# Reading a minibinder interface, one substitution at a time

The target is a ricin B lectin domain-containing protein from Agaricineae.

Target sequence: MSNSPQIVALPPGVYNIQISGQNVVNPNSNGGQLFVTTASGTEAKQQWLISGNGIMLAMDVGTYSYTDLSQGGTPQQVNRSNVNKIEWIITGVKASSTDSSFTGSIMTNDNSKRYWGLNGNNVQLQDAAATWTFVPA

Starting minibinder: SKEVQREYKRLLKAMRILKREVKRIEEMLEKLEEPSVEGKQYKKASEKTVKVLKRKIKETKRELREYREEHGGEEGDDDEDD

This is the structural model for those sequences.
């Protein structure tokens, strides 16, 4: 009966953060909005270290940047930051029964309980949880 | 130059973060009791992650060494302990 999905902790690791077959990309510029594009397991801009506190560190050699929120706008954007990092809560984590991936949602670590979602290909906050797939890279 | 200094400092910061995460994961693995099926999967994923991070540490050390050689060795003693 271990075939049933169950809630687990997301282990520390380097992941592609995926939705609908597209991966989250570290944009080229400080302050740029995270976006999704065609998945590539070998593309360094699509690799993220997710560590115990939900820290999202882009594994792009030479940039090693974090995620932050836009300082304004409705809804707030999830942006690259070379200097600021925020901690995210990764909730509802379930291990895949067919491969080594996990699913879950990425939520703000504050009282607002807003989640990573998409507007087109751009990553921004939304009120409803979206399901992301964490694929070991 | 100013851009070279920023790049070097970014690589040093990345090195510290990667090493801290390796240490944290290795300490967690030392405390992990012989686990259920789910715990064994968690352990295996964590061990793979350590291997990936150690590879990235080696790559970052090489980049730091190359920067020091290219720019006269300025501020090059920060990573010798690691």

Every structure here is a model, and each verdict on stronger, weaker or unchanged binding comes from computation, not measurement.

## S46N

What happens when Ser46, in the binder's second helix, becomes asparagine?

Result: The design ranks lower than its parent, the best design so far, which here is the starting sequence. Ser46 only grazes the target's Pro11 and Pro12, and with asparagine the binder cannot be placed reliably. The larger amide may fit poorly beside these prolines.

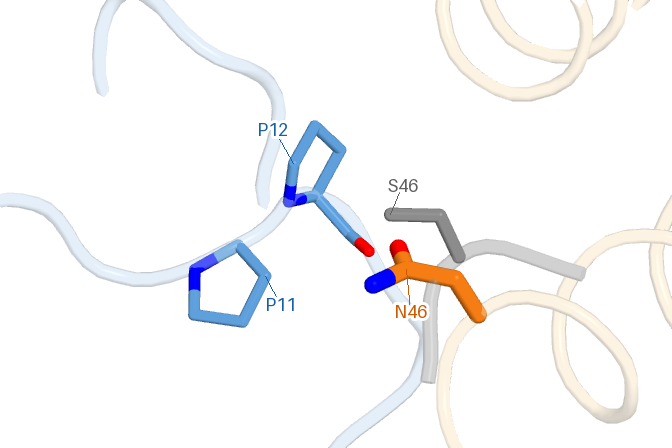
S46N beside target Pro11 and Pro12, with the old side chain in gray, the new one in orange and target residues in blue. Here and below, any dashes link polar atoms that lie close in one sampled model; the text follows the consensus of the predictions, so the two can differ.

## T49M

How does methionine fare in place of Thr49, also in the second helix?

Result: Predicted binding is weaker. Thr49 hydrogen-bonds to the backbone of target Pro12 and rests against Pro12 and Gly13. The variant has no dependable binding position. Methionine is longer and lacks a hydroxyl, so it plausibly suits this close approach to the target's backbone less well.

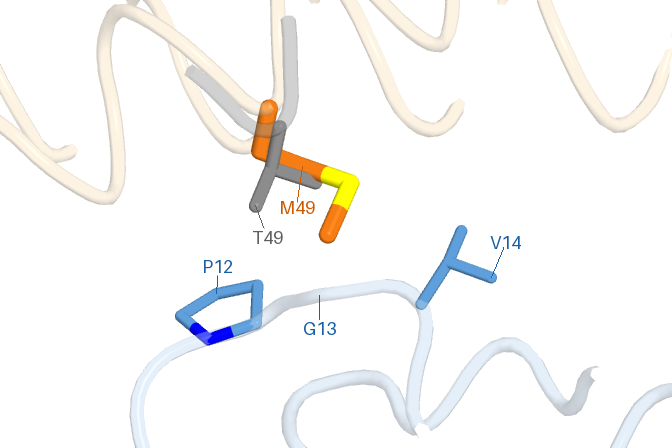
T49M, laid onto the parent's pose, with target Pro12, Gly13 and Val14.

## E21F

What does phenylalanine do at Glu21, in the binder's first helix?

Result: E21F comes out behind in the prediction. Glu21 lies against Leu49 on a target strand. A hydrophobic ring might seem a natural partner for leucine, yet the modelled complex becomes uncertain, leaving no trustworthy new contacts to examine.

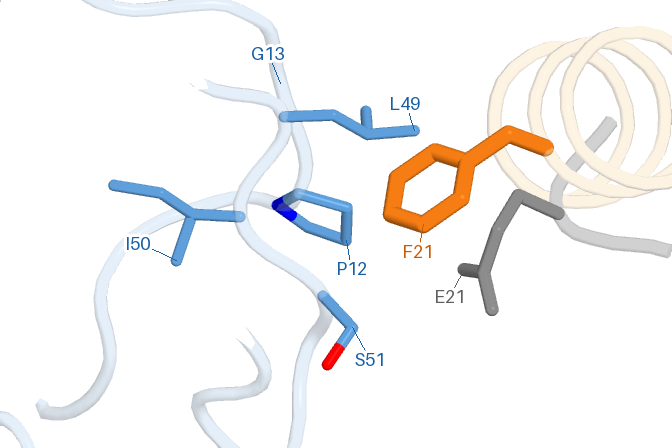
E21F with target Leu49, Ser51 and nearby residues.

## Y42G

What follows from replacing the second helix's Tyr42 with glycine?

Result: The substitution is computed to be unfavorable. Tyr42 covers the target's Ala9, Pro11 and Pro12, and without it no convincing pose emerges. Glycine offers no side chain to these nonpolar residues and tends to destabilize helices, and either effect could contribute.

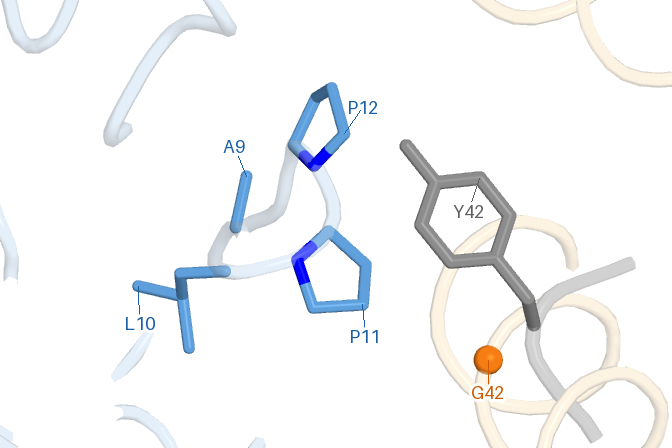
Y42G with target Ala9, Leu10, Pro11 and Pro12.

## R10S

How does the design respond when Arg10, in the first helix, is shortened to serine?

Result: It ranks about level with the parent. Arg10 brushes the target's loop residues Gly62, Thr63 and Asn82, while serine makes equally faint contact with Thr63 and Tyr64. Arginine seems to contribute little in this pose. The starting design remains the parent.

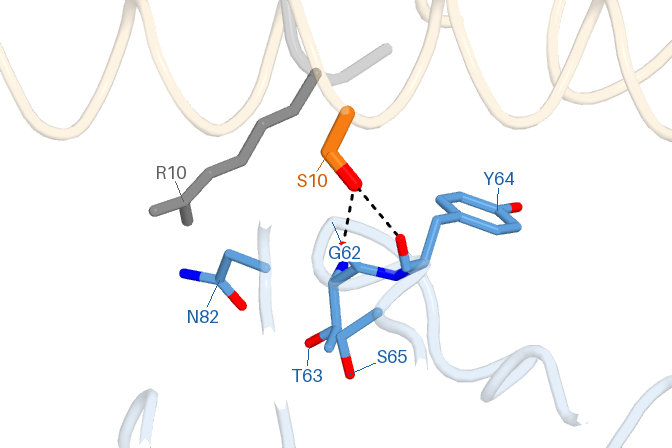
R10S near target Gly62, Thr63, Tyr64 and Asn82.

## T49W

What if the binder's Thr49 becomes tryptophan?

Result: T49W ranks lower. Threonine's hydrogen bond and close fit at target Pro12 and Gly13 give way to an unresolved binding arrangement. Together with methionine, this suggests there is little room for a large side chain here.

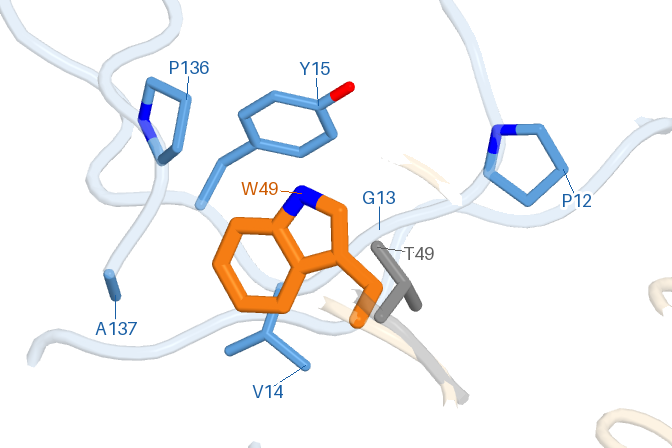
T49W, laid onto the parent's pose, with target Pro12, Gly13, Val14 and surrounding residues.

## E21Q

What is the effect of swapping the binder's Glu21 for glutamine?

Result: The prediction puts this design behind the parent. Glutamine keeps nearly the shape that glutamate presents to target Leu49, but the binder's placement is no longer reliable. The negative charge may matter, although the contacts show no charged partner to explain why.

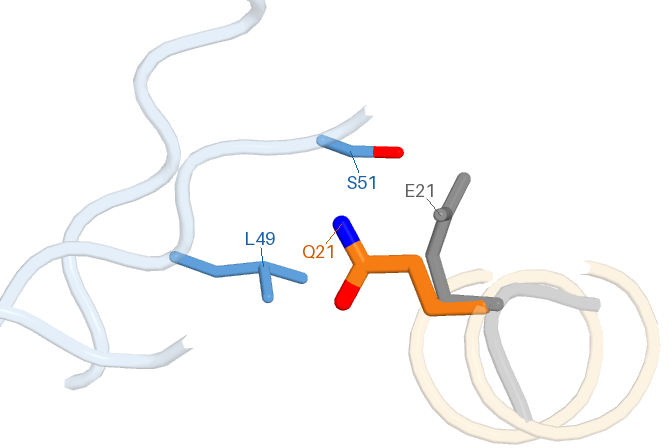
E21Q, laid onto the parent's pose, with target Leu49 and Ser51.

## E21V

And how does valine do at the binder's position 21?

Result: Predicted binding weakens. Valine is shorter than the glutamate that meets target Leu49 and less comfortable in a helix, and it yields no credible pose. The aromatic, amide and branched replacements all remove the carboxylate, which points tentatively to a preference for glutamate itself.

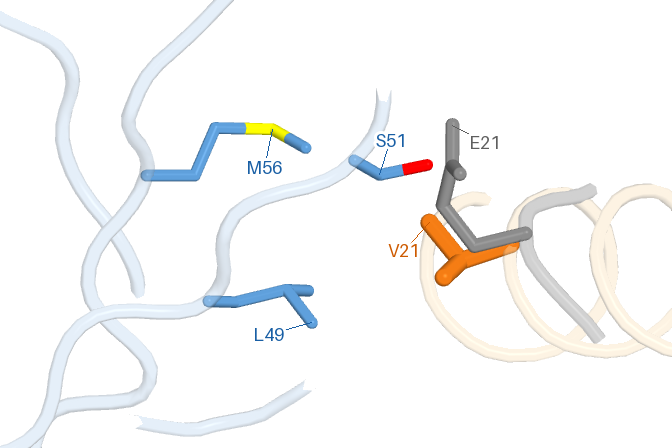
E21V with target Leu49, Ser51 and Met56.

## E59V

What happens when Glu59, in the binder's second helix, becomes valine?

Result: E59V ranks higher and becomes the new parent. Neither side chain touches the target consistently. Elsewhere, binder Lys13 gains a hydrogen bond to the backbone of target Asn82. The benefit may be indirect, through a small adjustment in how the helices sit, but the contacts at position 59 do not account for it.

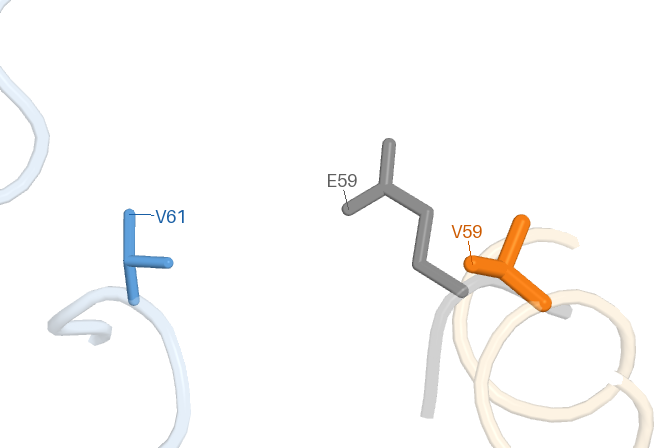
E59V near target Val61.

## R10H

With E59V in place, how does histidine fare at the binder's Arg10?

Result: The change is computed to be unfavorable. In this parent, Arg10 hydrogen-bonds to the backbone of target Gly62. Histidine instead leans on Thr63 and bonds to the backbone of Tyr64. These new contacts apparently do not make up for the old one, perhaps because the shorter, stiffer side chain adapts less readily to the loop.

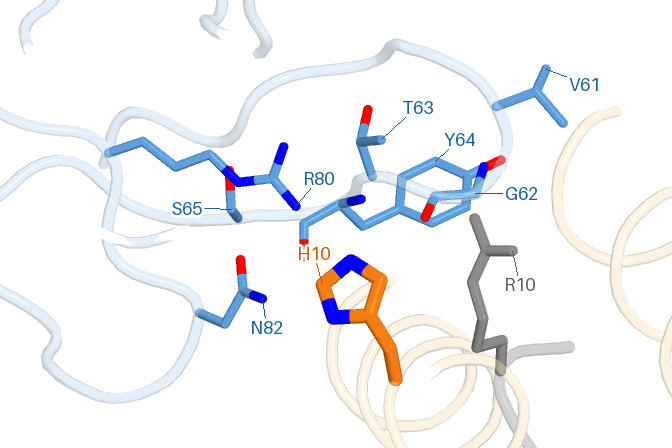
R10H with target Gly62, Thr63, Tyr64 and their neighbors.

## Y42I

What does isoleucine do in place of the binder's Tyr42?

Result: This design comes out behind in the prediction. Where tyrosine covers target Ala9, Pro11 and Pro12, isoleucine meets Pro11 and Phe102, and the binder shifts. Binder Leu18 gains contact with target Met59, and binder Lys48 packs against target Pro136 and hydrogen-bonds to its backbone.

In exchange, binder Lys13 loses its bond to target Asn82, while binder Ala45 and Ser46 leave target Pro11 and Pro12, respectively. In this parent, the losses seem to outweigh the gains.

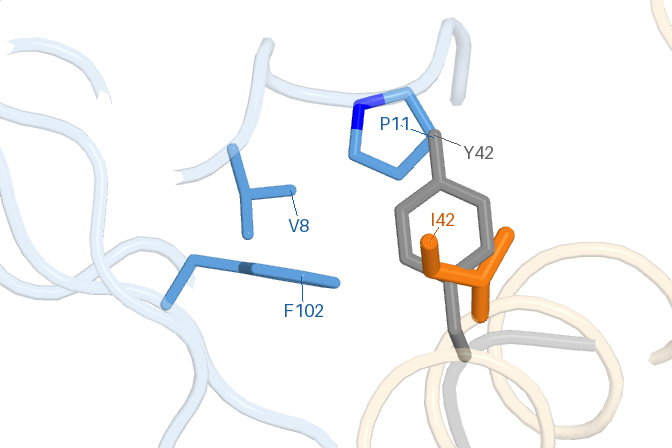
Y42I, with the old binder laid onto the new pose, beside target Val8, Pro11 and Phe102.

## R10A

What if the binder's Arg10 is trimmed to alanine?

Result: R10A ranks below the parent. Alanine touches target Gly62 but cannot reproduce arginine's hydrogen bond to its backbone. Binder Leu18 also loses contact with target Tyr64, and binder Ser46 with target Pro12. Arginine may matter more now that it makes a hydrogen bond, which would fit serine being tolerated in the starting design.

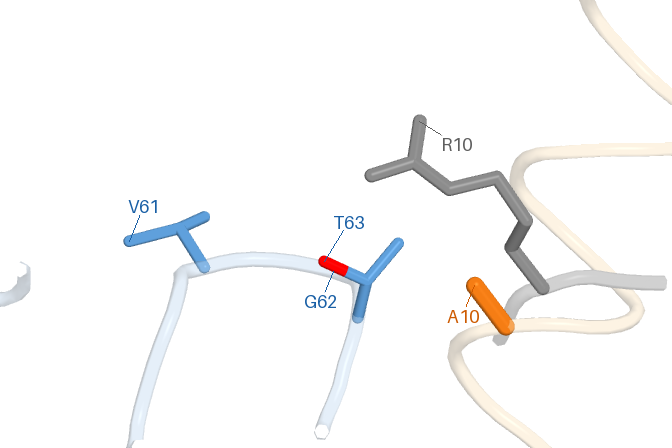
R10A with target Val61, Gly62 and Thr63.

## E34K

How does reversing the charge at Glu34, in the loop between the binder's helices, play out?

Result: Binding is predicted to be weaker. Glu34 has no lasting contact with the target, yet the lysine variant cannot be positioned with confidence. An effect on the binder's own loop or overall charge is possible, but the contacts offer no explanation.

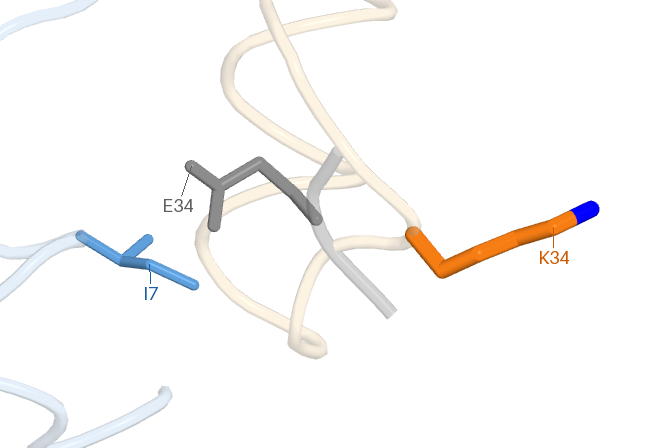
E34K, laid onto the parent's pose, with target Ile7.

## T49S

What happens when the binder's Thr49 becomes serine?

Result: The design ranks far higher, and T49S joins E59V in the parent. Threonine bonds to the backbone of target Pro12 and packs against Pro12 and Gly13. Serine sits against Gly13 and Val14 and bonds to the backbone of Val14. Dropping a methyl group while keeping the hydroxyl plausibly lets the helix settle along this strand, consistent with the lower ranking of methionine and tryptophan.

The whole pose moves. Binder Arg10 now bonds to the backbone of target Thr63, and binder Leu11 reaches target Tyr64. There are apparent costs too: binder Lys13 loses its bond to target Asn82 and approaches the similarly charged Lys85, while binder Tyr42 and Ala45 let go of target Pro12 and Pro11, respectively.

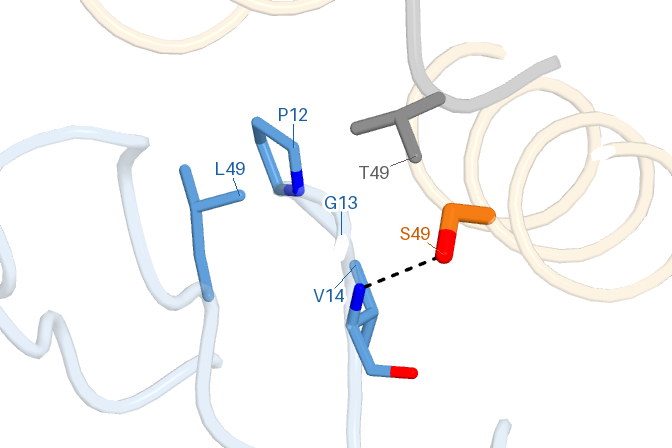
T49S with target Pro12, Gly13, Val14 and Leu49.

## Y42I

How does isoleucine at the binder's position 42 fare in a parent carrying T49S?

Result: Predicted binding is stronger, and Y42I is carried forward. Tyr42 now lies against target Ile7 and Pro11, whereas isoleucine contacts Pro11 and Phe102, a good chemical match for a branched hydrocarbon. Binder Glu38 gains packing with target Val8, and binder Gln41 with target Ala95.

The same substitution ranks lower in the parent with Thr49. A likely reading is that serine has already repositioned the helix, so isoleucine can reach Phe102 without giving up other contacts.

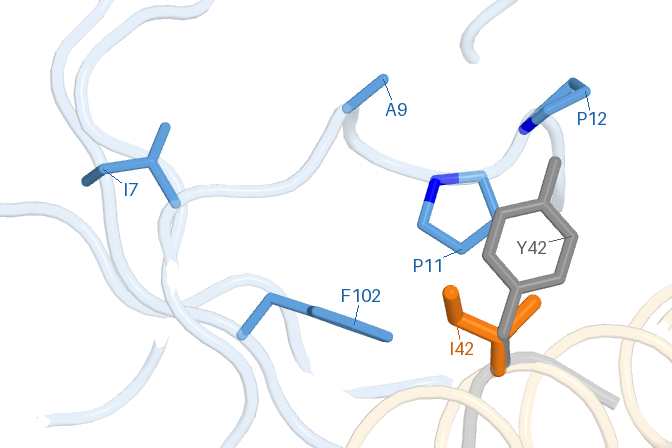
Y42I with target Ile7, Ala9, Pro11, Pro12 and Phe102.

## E7T

What does threonine do at Glu7, early in the binder's first helix?

Result: The predicted ranking is essentially unchanged, and the parent is kept. Glu7 only skims target Gly62, and threonine makes no persistent contact, so there seems to be little at stake in this exchange.

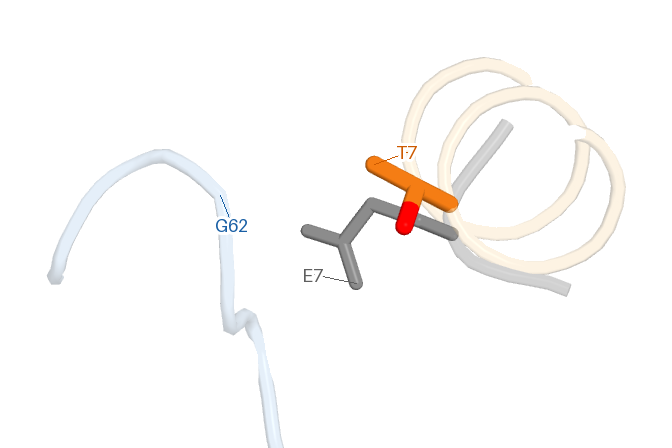
E7T near target Gly62.

## The best design

The best design carries Y42I+T49S+E59V. It ranks far above the starting sequence, and its interface is predicted with confidence.

Final sequence: SKEVQREYKRLLKAMRILKREVKRIEEMLEKLEEPSVEGKQIKKASEKSVKVLKRKIKVTKRELREYREEHGGEEGDDDEDD

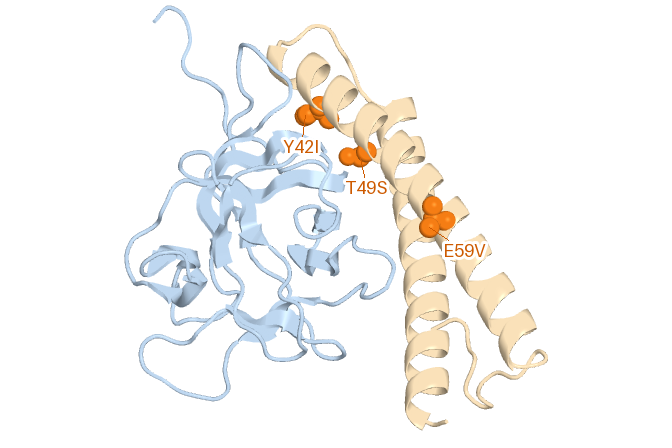
The whole final complex, with the target in pale blue, the binder in pale orange and side chains that differ from the start as orange spheres.

## What the predictions favor for this target

On the binder's second helix, the predictions favor a small hydroxyl side chain at position 49, where serine meets target Gly13 and the backbone of Val14. Given that serine, they favor isoleucine at 42, against target Pro11 and Phe102. Valine is preferred to glutamate at 59 and rests on target Val61 in the final model, though that contact is not steady when the benefit first appears.

On the first helix, they favor keeping Glu21 against target Leu49 and Ser51, and Arg10 for its hydrogen bond to the target's loop backbone. Position 7 accepts threonine.

Other modelled contacts are untested by substitution. Binder Leu11, Ala14 and Leu18 form a nonpolar surface for target Tyr64, and binder Val52 and Leu53 cover target Val14. Binder Glu38, Gln41, Lys48 and Lys56 add hydrogen bonds to the target's backbone. Binder Arg10 and Lys13 sit near target Arg80 and Lys85, respectively, and the cost of these like charges is unknown.

In the parents tested, the predictions disfavor large side chains at binder position 49, glycine at 42, asparagine at 46, lysine at 34, histidine or alanine at 10, and every replacement tried at 21. Position 42 adds a caution: the preferred side chain can change when a nearby substitution moves the pose.